Substitutions in a nanobody designed against a DUF4180 domain-containing protein

The target is a DUF4180 domain-containing protein from Chloroflexota.

Target sequence: MADTLTTIQGVQMLVCAPDGKKLTGESEAVELIGETMYHGVDWILMPVERLDANFFQLKNRLAGHIIQKFVTYRKRLVILGDISSYVEQSSAFKAFVAETNRGTQIWFLKDLTELAARLEHMQQRECQ

Starting nanobody, numbered sequentially along the chain: QVQLQESGGGLVQPGGSLRLSCAASGRTVSTDLMSWFRQAPGKEREFVAVATGGGGITFYADSVQGRFTVSRDDAKNTVYLQMNSLKPEDTAVYYCAINRRPNRFRVYQYWGQGTQVTVSA

Predicted complex (target, then binder):
């Protein structure tokens, strides 16, 4: 299944296929960022299936390194899916998700309904 | 809005060097992401390098890391790609691109017309 372009709440996004190449390090992040630059989009919708278990282990610093690449290129990454098992297993990860979700660049969201609501809220604040 | 003009392509032997230029006109682009892509015959266009606005931050595809250097001259509204240690697999049409971000929801993308680089024994 190939990655696709779609529009959600008027925002064009690169939607990563769930069975695509896993985002295992900075090199894979650069490749994905290049794909977004080719298509002229800044928003990436990443299903949780594209992340491996090492992403969720904060002491190896992998999540921070990967996220910093997207932040540096001013890309907005939405990680979509159920991460409750990781959150329940680690209070450090729970805090990381909560803090990350307070910003506007990286979001851990359950589903598209939640994404649509967040986008709508953000767009209303921008117009004000 | 903005027009991009690439130059500096040509024929070079393996191990040689070329410097590509991409001049922007129509507006100042000093705060935009400026990037290089390439497309070899029969292949999809691929990312090569990017320079962020405000200088200092550059990133490269693994295949060119250590051989290519991207730089910006914001006073001339121009981005450069210095290509050293060229290999036959670097043969492609090289494109300059700019990503303009009027807000965090929209990107407008502008492409140059491309310049041919041929690395041939």
């Amino acid at each position: 299944m190939a990655d696709t372009l779609t529009t959600i709440q008027g925002v064009q996004m690169l939607v990563c296929a769930p069975d695509g190449k896993k985002l295992t390090g900075e090199s894979e992040a650069v490749e994905l960022i290049g794909e977004t630059m080719y298509h002229g989009v800044d928003w990436i919708l990443m299903p949780v299936e594209r992340l491996d278990a090492n992403f969720f282990q904060l002491k190896n610093r992998l999540a921070g390194h990967i996220i910093q690449k997207f932040v540096t290129y001013r890309k907005r990454l939405v990680i979509l899916g159920d991460i409750s098992s990781y959150v329940e297993q680690s209070s450090a990860f729970k805090a990381f998700v909560a803090e990350t979700n307070r910003g506007t660049q990286i979001w851990f969201l359950k589903d598209l309904t939640e994404l649509a609501a967040r986008l709508e809220h953000m767009q209303q604040r921008e117009c004000q | 809005q903005v027009q991009l003009q690439e130059s500096g392509g040509g024929l070079v032997q393996p191990g040689g060097s070329l410097r590509l230029s991409c001049a922007a006109s129509g507006r100042t682009v000093s705060t935009d992401l400026m990037s290089w892509f390439r497309q070899a015959p029969g292949k999809e266009r691929e990312f090569v390098a990017v320079a962020t606005g405000g200088g200092g931050i550059t990133f490269y595809a693994d295949s060119v890391q250590g051989r290519f250097t991207v730089s910006r001259d914001d006073a001339k509204n121009t981005v450069y790609l210095q290509m050293n240690s060229l290999k036959p697999e670097d043969t492609a049409v090289y494109y300059c691109a700019i990503n303009r971000r009027p807000n965090r929801f929209r990107v407008y993308q502008y492409w140059g017309q491309g310049t041919q680089v041929t690395v041939s024994a």

All structures and outcomes here are computed predictions, not measurements, and real binding may differ.

The first variant combines Asn99 to His, Pro102 to Arg and Arg104 to Leu in CDR3, and is predicted to weaken the interaction. In the starting design, binder Arg104 forms a salt bridge with target Glu126 and hydrogen bonds with Trp43 and Thr104, while binder Asn99 and Pro102 make little contact. Leucine cannot form that bridge, but the variant has no reliable modelled pose, so the cause is uncertain. The starting design remains the reference.

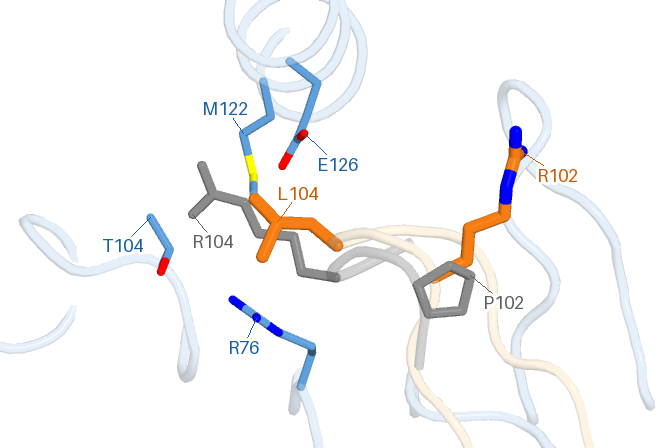
Arg104 to Leu and Pro102 to Arg with target Arg76, Thr104, Met122 and Glu126, showing old side chains in gray, new ones in orange and target residues in blue. Throughout, dashed lines are the polar contacts of just the one model drawn; only those that persist from model to model count as bonds in the text.

For Phe105 to Leu alone, the predicted verdict is reduced binding. This CDR3 phenylalanine lies against target Val11, Trp43, Met122, Gln123 and Glu126. With leucine, the binder cannot be placed with confidence, which suggests that the large aromatic ring anchors the loop on this partly hydrophobic patch.

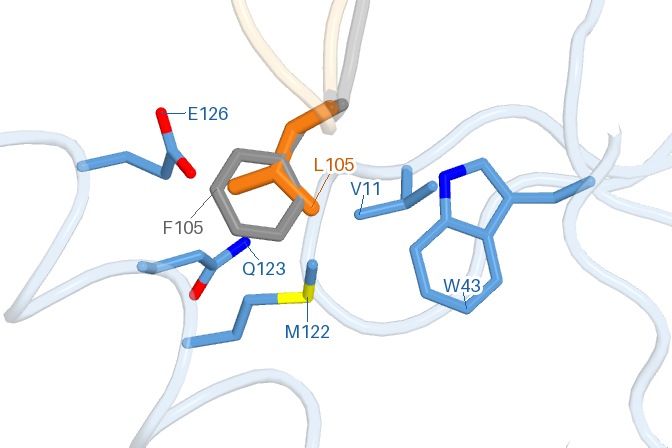
Phe105 to Leu with target Val11, Trp43, Met122, Gln123 and Glu126.

Versus the reference, the variant with Asn99 to Gln, Phe105 to Leu and Val107 to Arg is probably the weaker binder. It gives up the ring at 105 and a small side chain that rests on target Gly40, Val41 and Asp42. No dependable pose emerges, and since Leu105 has that effect alone, little can be inferred about the other substitutions.

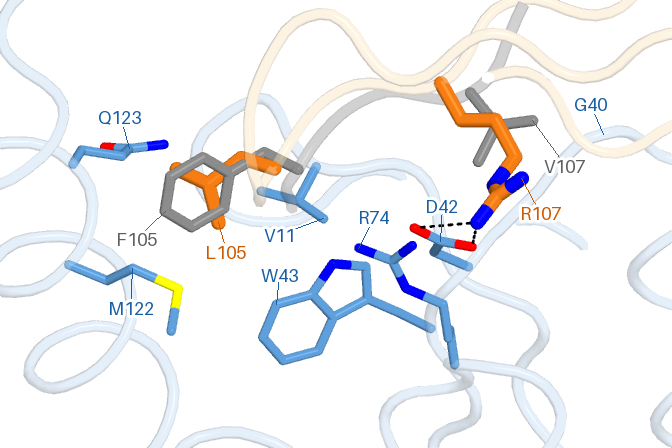
Phe105 to Leu and Val107 to Arg with target residues including Val11, Gly40, Asp42 and Trp43.

Relative to the reference, Phe59 to Leu in CDR2 makes the predicted interaction much stronger. The phenylalanine contacts only target Tyr73, whereas leucine also reaches Val30, Ile33 and Lys69, and its backbone hydrogen bonds to Tyr73. A branched aliphatic side chain appears to fit this helical surface better than a flat ring. Elsewhere, binder Leu33 and Asn99 engage target Met37 as binder Phe47 leaves it. This variant becomes the reference.

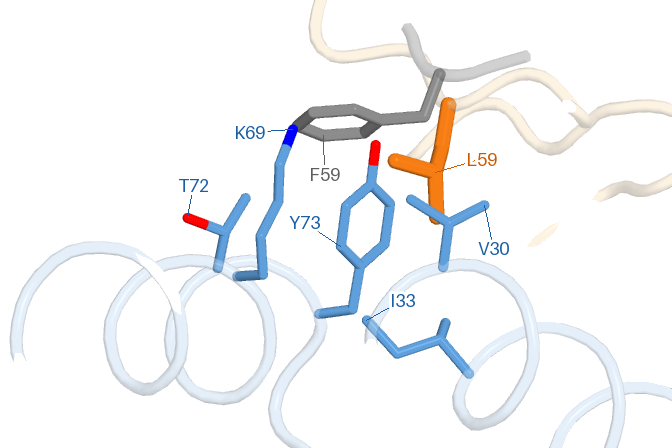
Phe59 to Leu with target Val30, Ile33, Lys69, Thr72 and Tyr73.

With Val107 to Leu, computed binding is weaker than that of the reference. Leucine keeps target Gly40 and Asp42 but loses Val41, and the new contacts of binder Leu33 and Asn99 with target Met37 disappear. In this background, the longer side chain may shift how the loops sit.

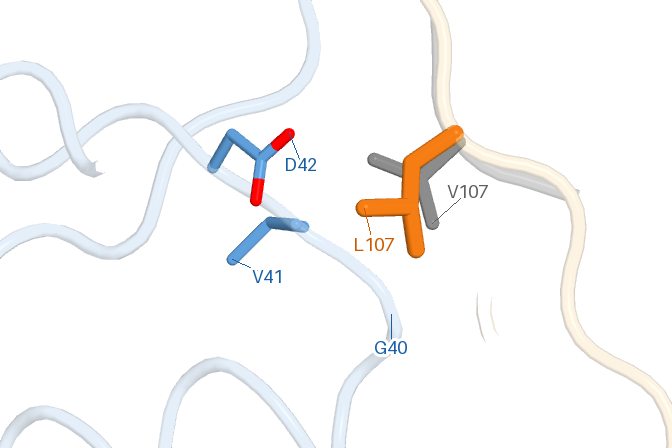
Val107 to Leu with target Gly40, Val41 and Asp42.

For the variant combining Arg104 to Leu, Phe105 to Leu and Val107 to Arg, the interface is expected to bind worse. Leu104 lacks the salt bridge to target Glu126, and its backbone hydrogen bond moves from Trp43 to Glu126. Leu105 loses target Val11, Trp43 and Met122, while Arg107 touches only Asp42. CDR3 seems to loosen its hold on the target's strands, although no single substitution can be blamed.

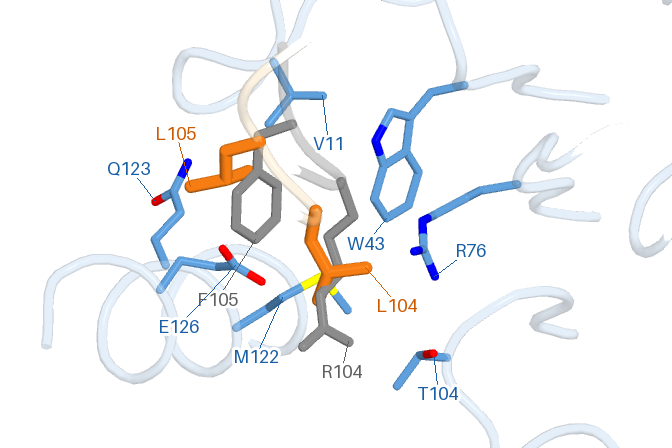
Arg104 to Leu and Phe105 to Leu with target residues including Val11, Trp43, Arg76 and Glu126.

Together, Ile57 to Pro, Arg104 to Leu and Tyr108 to Leu are predicted to strengthen the interaction. Here, with Phe105 in place, Leu104 keeps the backbone hydrogen bond to target Trp43 and lies against Arg76, Met122 and Glu126. It gives up a salt bridge but also removes a positive charge from beside Arg76. In CDR2, Pro57 retains target Thr72 and loses Tyr73, while CDR3 position 108 makes no lasting contact before or after. The contacts do not single out a source for the gain. All three substitutions enter the reference.

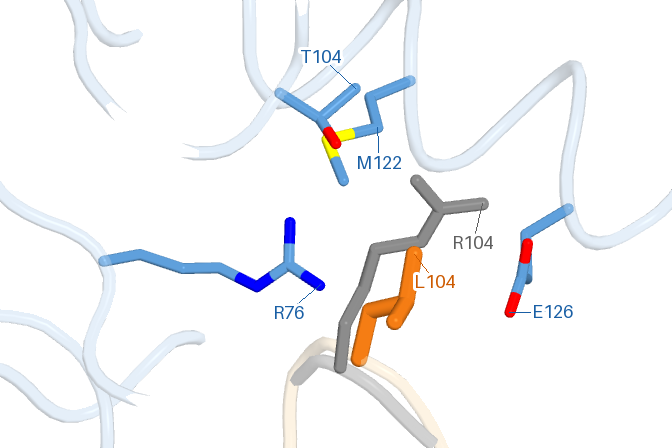
Arg104 to Leu with target Arg76, Thr104, Met122 and Glu126.

For Thr31 to Asp, Thr52 to Met and Val107 to Arg, the modelled verdict is sharply reduced binding. In CDR1, Asp31 loses the backbone hydrogen bond that threonine makes with target Arg74, and binder Leu33 comes away from Met37 and Arg74. In CDR2, Met52 keeps target Tyr73 and adds Arg74, while Arg107 gains a salt bridge to Asp42 but loses Val41. These additions apparently do not offset the losses.

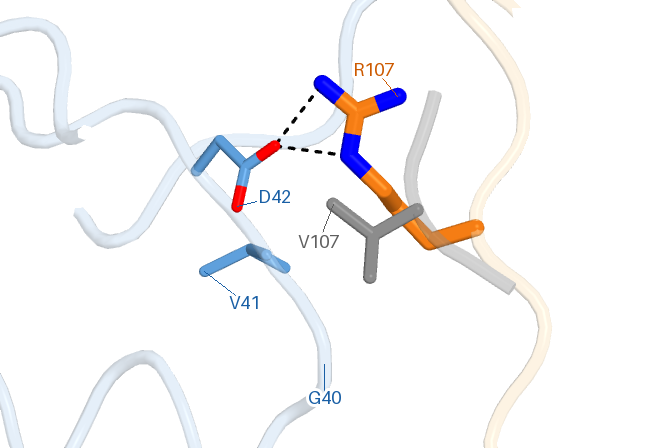
Val107 to Arg with target Gly40, Val41 and Asp42.

Versus the reference, the variant with Val50 to Pro, Asn99 to Asp and Phe105 to Met is probably a much weaker binder. Pro50 in CDR2 preserves valine's contacts with target Met37 and Tyr73. Asp99, however, loses the hydrogen bond to the Met37 backbone, plausibly because a carboxylate cannot donate one as an amide does. Flexible Met105 retains only target Val11 and Gln123 from the surface that the ring covers. Either loss could contribute.

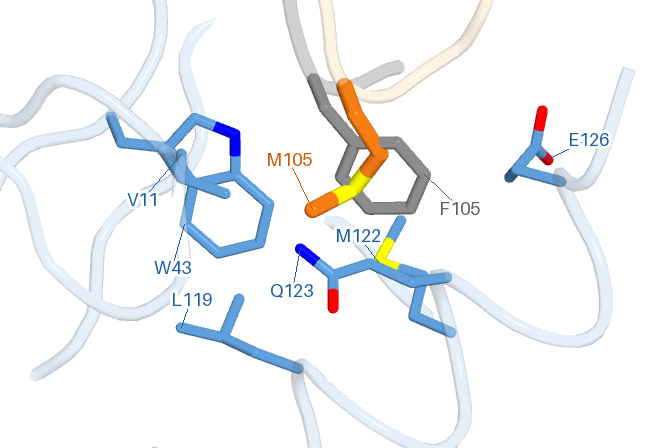
Phe105 to Met with target Val11, Trp43, Leu119, Met122, Gln123 and Glu126.

Relative to the reference, the combination of Leu33 to Asp, Leu104 to Arg and Val107 to Leu makes the predicted interaction stronger. Asp33 in CDR1 exchanges nonpolar contact with target Met37 and Arg74 for a salt bridge with Arg74, and the restored Arg104 pairs with Glu126 again. Leu107 now covers target Gly40, Val41 and Asp42 as valine does, so its fit seems to depend on the background. The charge pairs are a plausible source of the gain, though neither is isolated. This variant becomes the reference.

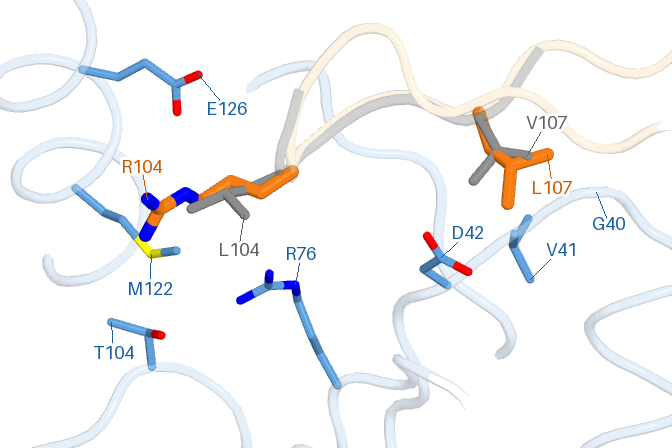
Leu104 to Arg and Val107 to Leu with target residues including Gly40, Val41, Asp42, Arg76 and Glu126.

With Arg101 to Tyr in CDR3, computed binding is weaker than that of the reference. Both side chains lie against target Asp42 and Arg74, but only arginine forms a salt bridge with Asp42, and binder Leu107 also loses contact with that aspartate. The bridge appears to be worth more than relief from the nearby positive charges of target Arg74 and Lys75.

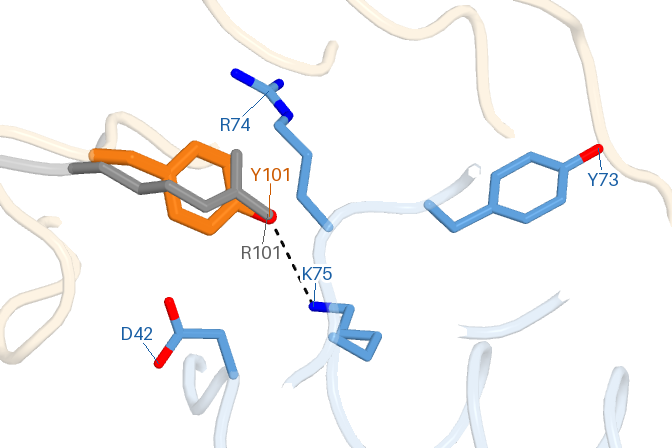
Arg101 to Tyr with target Asp42, Tyr73, Arg74 and Lys75.

For the variant with Asn103 to Arg, Leu107 to Asn and Gln109 to Tyr, all in CDR3, the interface is expected to bind far worse. Arg103 loses a marginal contact with target Glu126, and polar Asn107 hydrogen bonds to Asp42 but leaves Val41. Tyr109 keeps glutamine's hydrogen bond to the target backbone at Met37, but not the one at Tyr38. Binder Asn99 and Arg104 also lose their hydrogen bonds to target Met37 and Trp43, respectively, suggesting a disturbance along the whole loop.

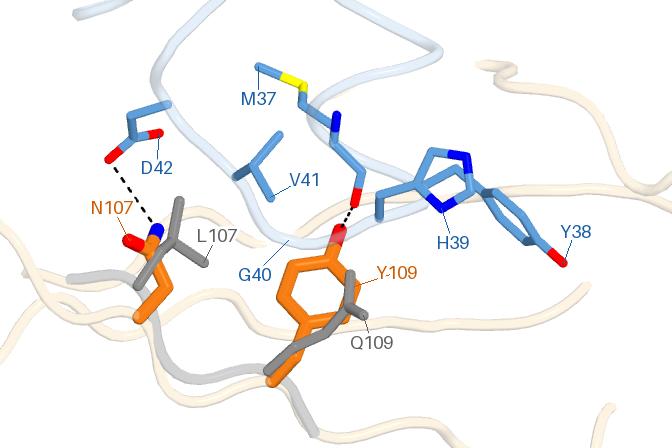
Gln109 to Tyr and Leu107 to Asn with target Met37, Tyr38, His39, Gly40, Val41 and Asp42.

Together, Asp33 to Lys, Phe105 to Leu and Leu107 to Ile are predicted to weaken the interaction greatly. Lys33 touches target Met37 and hydrogen bonds to the Tyr73 backbone, but it forfeits the Arg74 salt bridge and brings a positive charge near Lys75. Leu105 contacts only target Gln123, whereas Ile107 keeps all of leucine's partners. The charge reversal and the missing ring are the likelier causes.

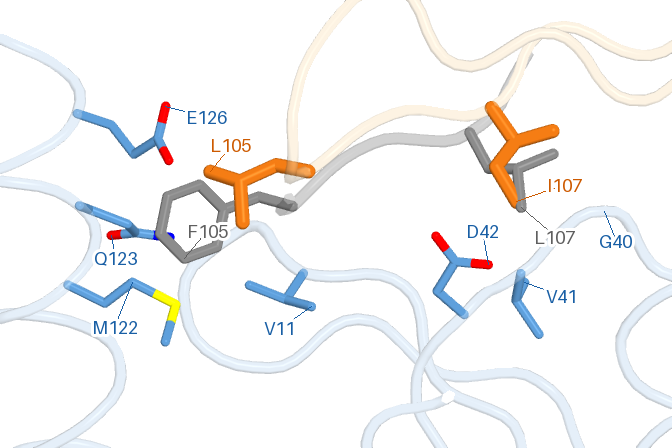
Phe105 to Leu and Leu107 to Ile with target residues including Val11, Val41, Asp42 and Gln123.

For Asp33 to Trp, Leu59 to Ile and Arg101 to Glu, the predicted verdict is greatly reduced binding. Trp33 spreads over target Met37, Tyr73 and Arg74 but cannot form a salt bridge, and Ile59 loses target Ile33. Glu101 pairs with target Arg76, yet places a negative charge next to Asp42, arginine's former partner. Each change could account for part of the decline.

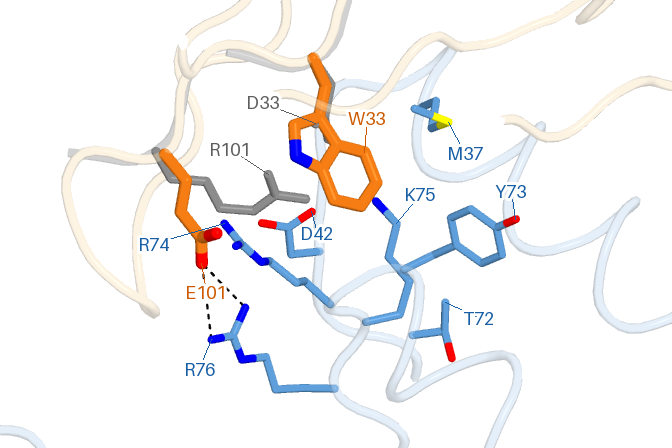
Arg101 to Glu and Asp33 to Trp with target residues including Met37, Asp42, Tyr73, Arg74 and Arg76.

Versus the reference, the variant with Asp33 to Trp, Asn103 to Arg and Phe105 to Gln is probably the weaker binder. Trp33 again replaces the salt bridge to target Arg74 with packing. Neither Arg103 nor Gln105 holds a steady contact, and binder Arg104 loses its backbone hydrogen bond to target Trp43. This is consistent with the loop tip lifting away once a polar side chain replaces the ring.

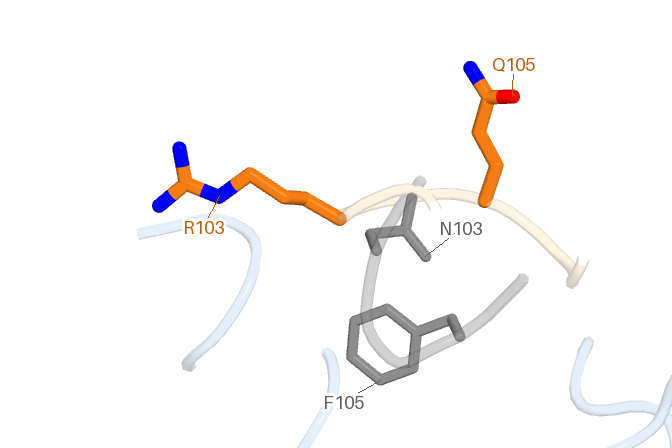
Phe105 to Gln and Asn103 to Arg, with the old binder superimposed on the new pose and no target residue near enough to draw.

The best design overall carries Leu33 to Asp, Ile57 to Pro, Phe59 to Leu, Val107 to Leu and Tyr108 to Leu. It has a confidently modelled interface and is predicted to bind far better than the starting nanobody.

Final sequence: QVQLQESGGGLVQPGGSLRLSCAASGRTVSTDDMSWFRQAPGKEREFVAVATGGGGPTLYADSVQGRFTVSRDDAKNTVYLQMNSLKPEDTAVYYCAINRRPNRFRLLQYWGQGTQVTVSA

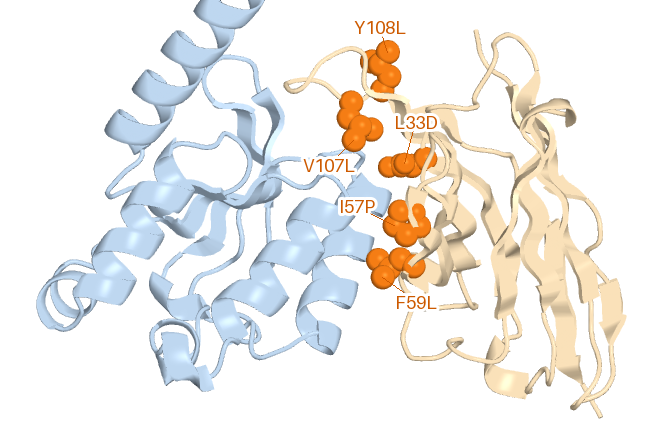
The final complex, with the target in pale blue, the binder in pale orange and side chains that differ from the start as orange spheres.

The predictions favor a binder that covers two nonpolar areas and pairs with the charges around them. Single substitutions support leucine at binder position 59, against target Val30, Ile33 and Tyr73; phenylalanine at 105, against Val11, Trp43 and Met122; and arginine at 101, paired with Asp42. Combined substitutions suggest aspartate at binder position 33 for target Arg74, and an aliphatic residue at 107 over Gly40 to Asp42. Position 104 accepts arginine or leucine, with its backbone bonded to target Trp43 in each improved design. The amides of binder Asn99 and Gln109 hydrogen bond to the target backbone around Met37 and Tyr38, where framework Phe37, Arg45, Phe47 and Trp111, never varied, supply packing.

The predictions disfavor losing the ring at binder position 105 or the positive charge at 101. On the weaker evidence of combined substitutions, they also disfavor lysine or tryptophan at 33, replacing Asn99, and arginine or asparagine at 107.